# Side-chain changes in a minibinder for a TraR/DksA family regulator

The target was a TraR/DksA family transcriptional regulator from Gammaproteobacteria.

Target sequence: MKQYDEVRSHLIEMLEELDERLSKITADVKHENVELEKDWDELAVQSENNEVIDYIGNATRMERDRVKEAISRIDKGEYGICELCGEPIKEERLKAVPYSSMCVKCASQAGC

Starting binder sequence: STLRGQFREILLRTGSPLEAARELGRRIEDPRLRRLFRRHLRRMERYFERMGEPPSAFSATHVEVAIQAVQRKVAQ

The predicted pose of the binder on its target:
Amino acid sequence: MKQYDEVRSHLIEMLEELDERLSKITADVKHENVELEKDWDELAVQSENNEVIDYIGNATRMERDRVKEAISRIDKGEYGICELCGEPIKEERLKAVPYSSMCVKCASQAGC
Amino acid sequence: STLRGQFREILLRTGSPLEAARELGRRIEDPRLRRLFRRHLRRMERYFERMGEPPSAFSATHVEVAIQAVQRKVAQ
């Protein structure tokens, strides 16, 4: 069994969950009638809520793209190695964020 | 030194993006930035609750995007 087959399966499950979540978020954005708040005091708050929904969508798309790249890195034999400095990514970081492509040091420097 | 760096440090220790975001919110010294970040965090939490998503669906990426968004607003 290859070293990362279980991680790869987990990443594929994450990808499916993220795609489903994106579908829900996209539907909310397209309808514009998400009734989070109804009174007139909340009209300005509703604009901020729509902005937050957009941020969640952006973050979810970014996460999906990172999961796709992590799967590709497993298939190329590059998983677990920082793409900038070439050092191993710490196991605790991979457990917390399985799609990490950079060690903490390089991620901090790159602003990722 | 950066808010993202602080968040990532807390995340390594706690293992939970939501707990790390809440602790970060307590640590932000600039009152305007702190208020905006806490407000965005609450609204994100509320939206996940409405979707019926568990707390684990709240990811580190969501927090990092929120940090960038509130920093841009304060810079205006």

Every structure and outcome described here came from computational prediction, with nothing measured in the laboratory.

## The surface around target Ile56

Changing binder Phe48 to Val, in helix 3, gave a variant that scored far below the starting design. The phenyl ring had rested against target Ile56. With valine, the binder could not be placed reliably, so no new contacts could be read. The shorter side chain probably left a hydrophobic space unfilled.

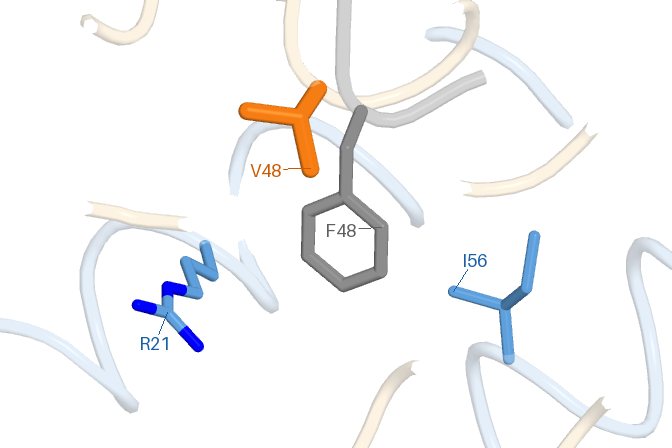
Binder Phe48 to Val, with the old side chain in gray, the new one in orange, and target Arg21 and Ile56 in blue. Throughout, dashed lines are the polar contacts of just the one model drawn; the text counts only contacts that most of the models share.

His62 to Asp, in binder helix 4, scored about level with the start. Histidine had touched target Ile56 and Ala59 and hydrogen-bonded to Thr60. Aspartate kept only the Ala59 contact, while binder Met51 gained one with target Arg21, which may have offset the loss.

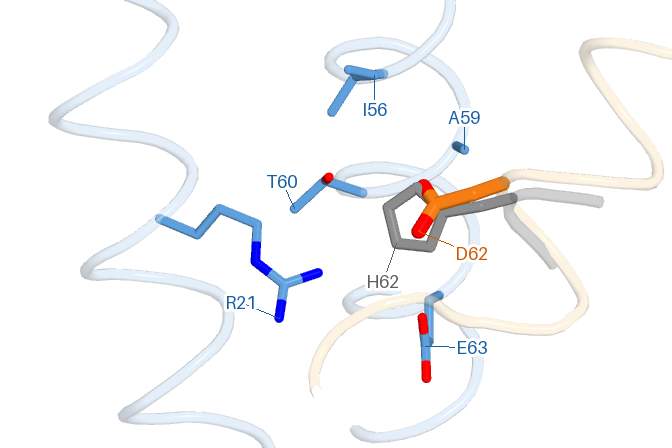
Binder His62 to Asp, with target Arg21, Ile56, Ala59, Thr60 and Glu63.

## Target Gly111 and Tyr55

Replacing binder Arg4 with Met, in helix 1, also scored on a par with the start, which remained the current lead. Arginine's hydrogen bond to the backbone of target Gly111 disappeared, and methionine found no lasting partner. That bond apparently contributed little.

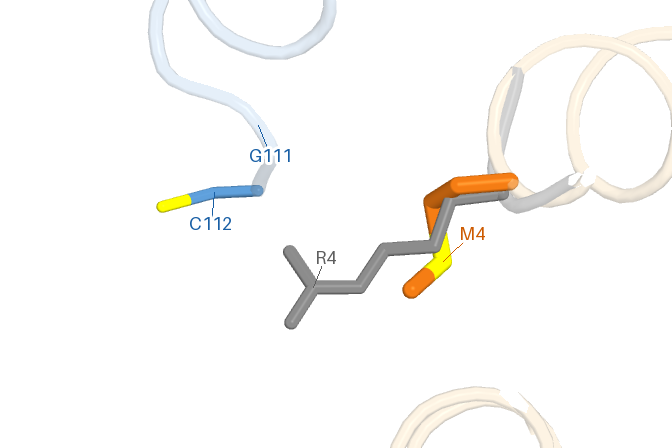
Binder Arg4 to Met, near target Gly111 and Cys112.

Ala69 to Gly, in binder helix 4, scored above the current lead and was carried forward. Alanine's packing against target Tyr55 gave way to a hydrogen bond between the binder backbone and that tyrosine. Binder Thr61 also gained packing with target Met62, as did binder Lys73 with target Glu51. Removing the methyl group may have let the helix settle closer.

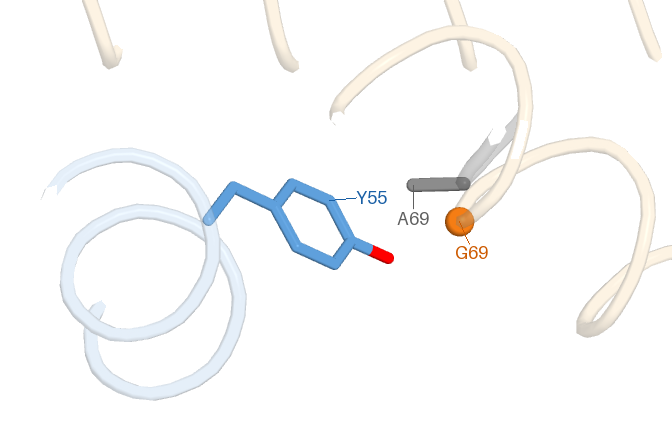
Binder Ala69 to Gly, beside target Tyr55.

The variant with binder His40 changed to Phe, in helix 3, scored below the current lead. Both rings lay against target Val52 and Tyr55, but only histidine also touched Glu48 and hydrogen-bonded to Glu51. Binder Gly69 lost its bond to target Tyr55, and binder Lys73 its packing with target Glu51. This partly acidic patch seemed to prefer a ring able to donate a hydrogen bond.

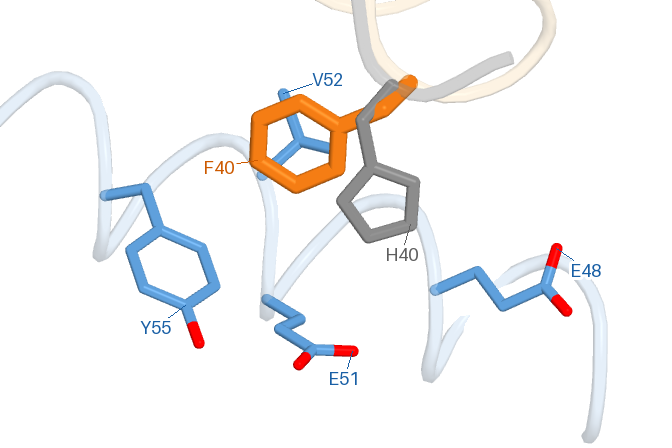
Binder His40 to Phe, with target Glu48, Glu51, Val52 and Tyr55.

## The binder's loop and first helix

Glu53 to Phe, in the loop after binder helix 3, scored far above the current lead and replaced it. Glutamate had formed salt bridges with target Arg21 and Lys24. Phenylalanine lay against both and reached Ile25, while binder Met51 and Ala57 gained contacts with target Asp28 and Arg21, respectively. Arginine and lysine carry their charges on long hydrocarbon stems, and covering these along with isoleucine was probably worth more than the charge pairs.

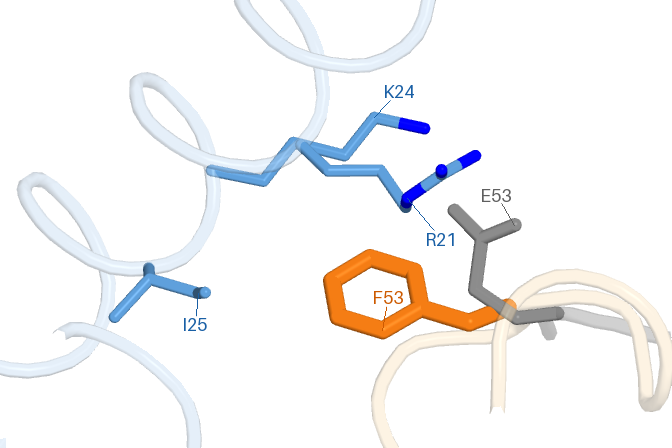
Binder Glu53 to Phe, with target Arg21, Lys24 and Ile25.

Changing binder Arg8 to Asn, in helix 1, scored above the current lead, and the change was kept alongside Gly69 and Phe53. Arginine had leaned on target Gly111, whereas asparagine hydrogen-bonded to Ser108. Binder Arg4, Leu11 and Leu12 gained packing with target Ser108, Ala96 and Glu92, respectively. A snugger fit of helix 1 plausibly outweighed hydrogen bonds lost by binder Arg4, His40 and Arg43.

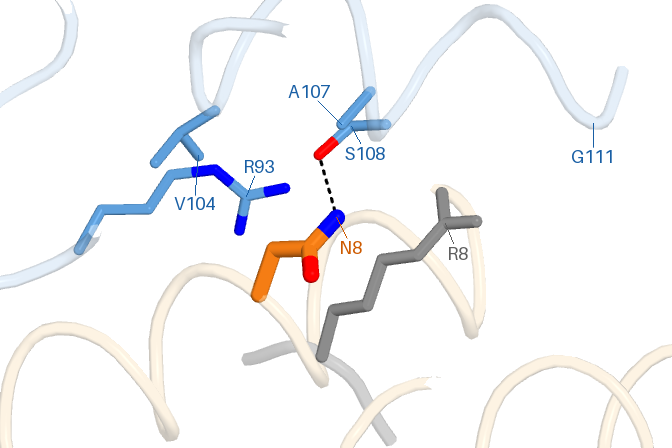
Binder Arg8 to Asn, with target Arg93, Val104, Ala107, Ser108 and Gly111.

Back in the binder loop, Phe53 to Val scored below the current lead. Valine touched target Arg21 but no longer Lys24 or Ile25, and the contacts that binder Met51 and Ala57 had gained with phenylalanine vanished. The position appeared to need reach as well as hydrophobicity.

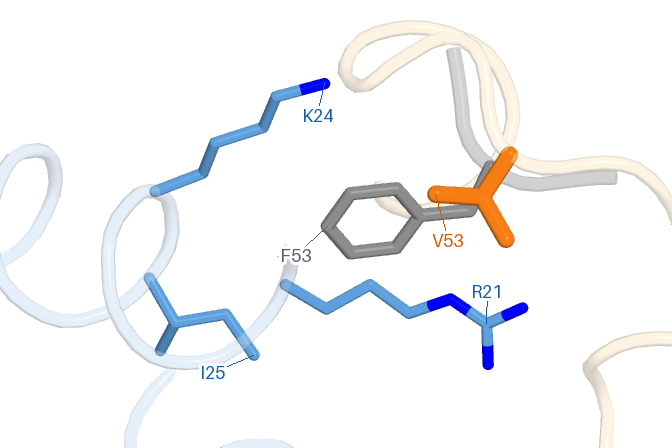
Binder Phe53 to Val, with target Arg21, Lys24 and Ile25.

## Polar contacts along binder helices 3 and 4

Arg50 to Asn, in binder helix 3, scored much the same as the current lead. The salt bridge to target Asp28 was lost, and asparagine made no consistent contact. Charge pairs exposed to water often add little, which may have been the case here.

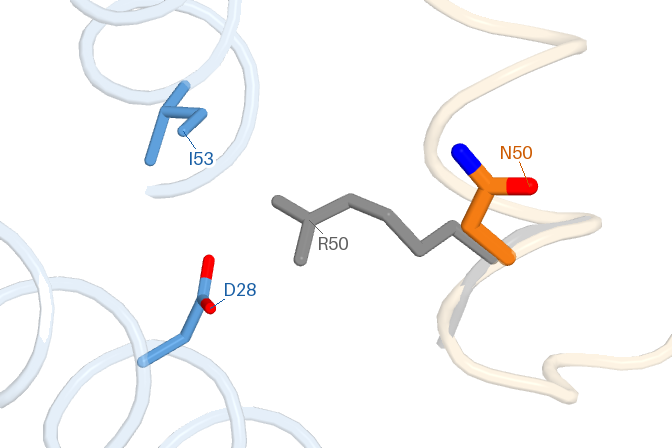
Binder Arg50 to Asn, with target Asp28 and Ile53.

In the same helix, binder Arg43 to Asn scored level with the current lead. A hydrogen bond replaced the salt bridge to target Glu48, and packing against target Val52 persisted. Binder Arg39 took over the charge pairing, a possible source of compensation.

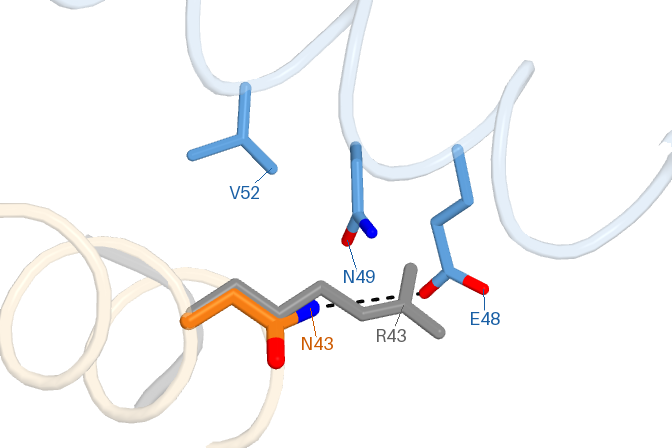
Binder Arg43 to Asn, with target Glu48, Asn49 and Val52.

With binder Glu64 changed to Tyr, in helix 4, the design scored far below the current lead. Glutamate had formed a salt bridge with target Arg66, while tyrosine only grazed Arg93 and Cys112. Binder Arg4 came away from target Ser108, and binder Thr61 lost its backbone hydrogen bond to target Tyr99. Both the missing charge and the added bulk could have contributed.

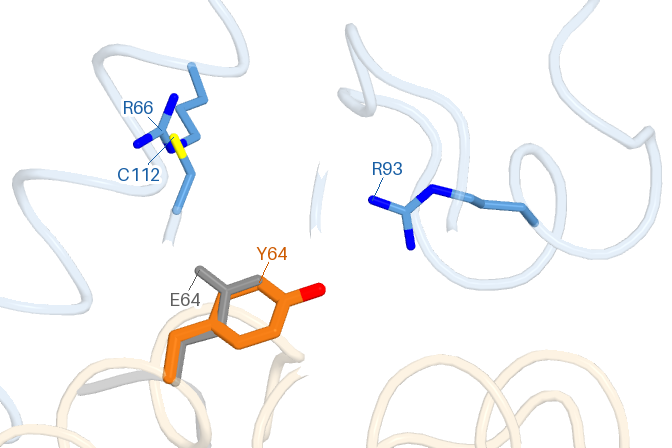
Binder Glu64 to Tyr, with target Arg66, Arg93 and Cys112.

Tyr47 to Glu, in binder helix 3, scored about even with the current lead. Glutamate gave up tyrosine's hydrogen bond and packing with target Asp28 but still touched Ile53 and Ile56, which perhaps sufficed. Binder Met51 shifted from target Lys24 and Asp28 to Ile25, and binder Arg39 paired with target Glu48.

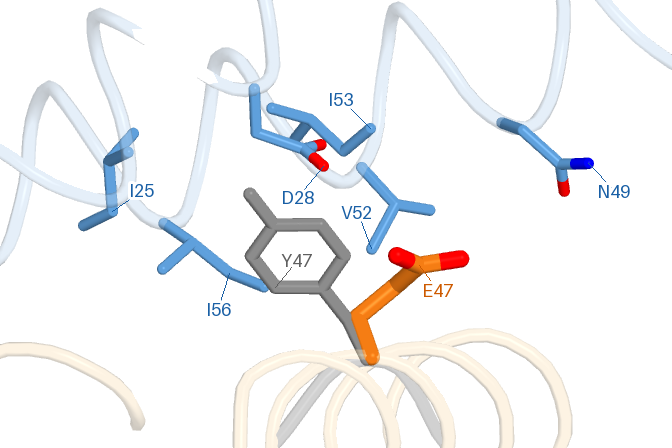
Binder Tyr47 to Glu, with target Ile25, Asp28, Asn49, Val52, Ile53 and Ile56.

## The target's C-terminal segment

Shortening binder Asn8 to Ser produced a variant that scored far below the current lead. The hydrogen bond to target Ser108 was gone, and serine held no stable contact. Binder Arg4 also lost its packing with target Ser108, and the binder Thr61 backbone its bond to target Tyr99. Although polar, serine was probably too short to stand in for the amide.

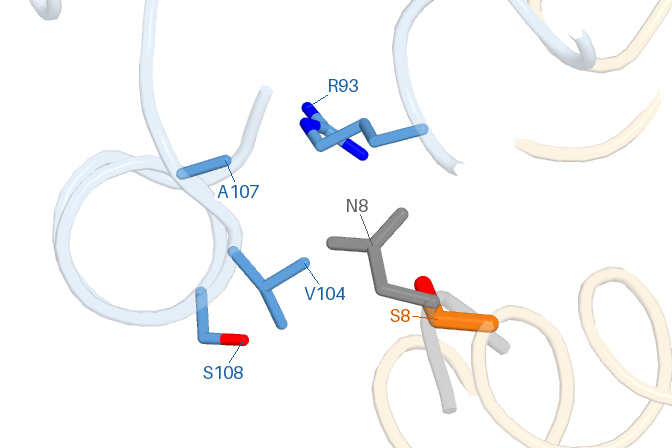
Binder Asn8 to Ser, with target Arg93, Val104, Ala107 and Ser108.

One helical turn away, binder Arg4 to Ser scored similarly to the current lead. Serine retained arginine's contact with target Gly111 but not Ser108. New interactions may have made up the difference: binder Asn8 hydrogen-bonded to target Arg93, binder Glu64 touched target Cys112, and binder Gln68 bonded to the target Gly111 backbone.

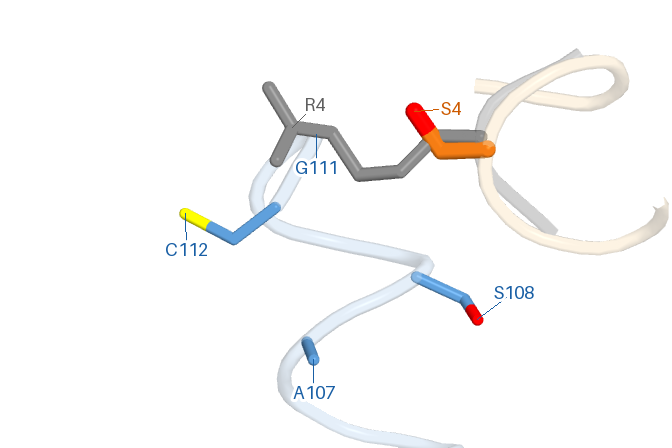
Binder Arg4 to Ser, with target Ala107, Ser108, Gly111 and Cys112.

Binder Arg4 to Met, now made in the current lead, again scored about level. Methionine lay against target Ser108 and Gly111 as arginine had, suggesting that a positive charge was unnecessary here.

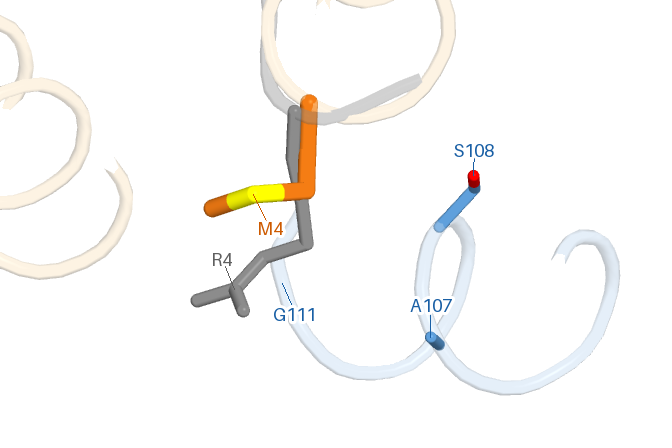
Binder Arg4 to Met, with target Ala107, Ser108 and Gly111.

Glu64 to Gln, in binder helix 4, scored below the current lead. Instead of pairing with target Arg66, glutamine touched target Cys112 and hydrogen-bonded to its backbone. Binder Arg4 traded packing with target Ser108 for a bond to the Gly111 backbone. Because glutamine is nearly glutamate's size, the result pointed to the value of the negative charge.

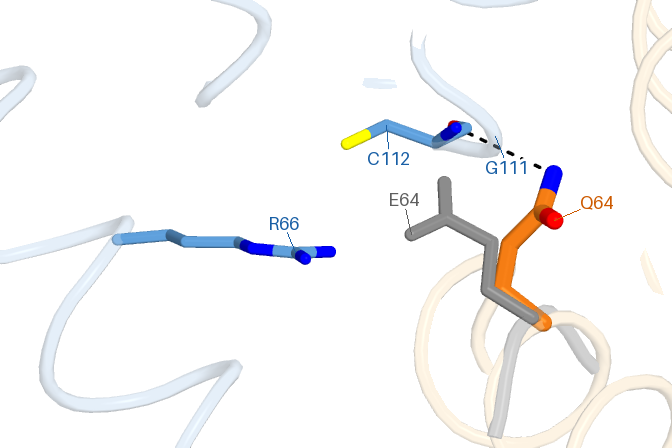
Binder Glu64 to Gln, with target Arg66, Gly111 and Cys112.

## The interface as a whole

The best design combined Ala69 to Gly, Glu53 to Phe and Arg8 to Asn. It scored far above the start, and its interface was predicted with confidence.

Final binder sequence: STLRGQFNEILLRTGSPLEAARELGRRIEDPRLRRLFRRHLRRMERYFERMGFPPSAFSATHVEVAIQGVQRKVAQ

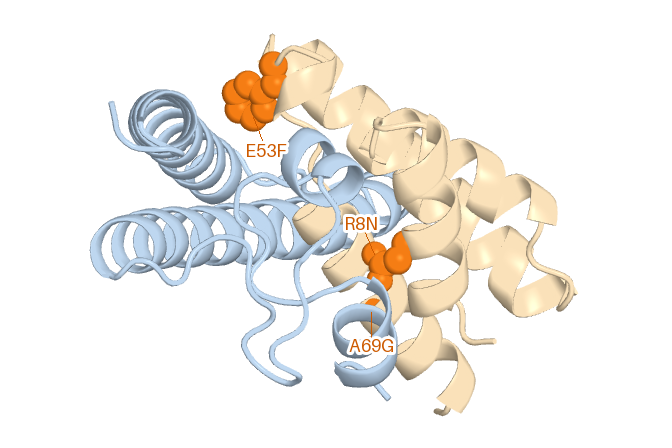
The final complex, with the target in pale blue, the binder in pale orange, and side chains differing from the start as orange spheres.

The predictions favored large hydrophobic rings at binder positions 48 and 53, the first against target Ile56 and the second across target Arg21, Lys24 and Ile25. They also favored well-matched polar groups: binder Asn8 at target Ser108, binder Glu64 opposite target Arg66, and binder His40 beside target Val52 and Tyr55. Glycine was preferred to alanine at binder position 69, although its hydrogen bond was not among the final contacts.

The binder changes to avoid, by these predictions, were valine at 48 or 53, glutamate at 53, serine or arginine at 8, phenylalanine at 40, and neutral tyrosine or glutamine at 64. Binder positions 4, 43, 47, 50 and 62 tolerated the replacements tried, so a modelled contact alone did not show that a side chain was needed.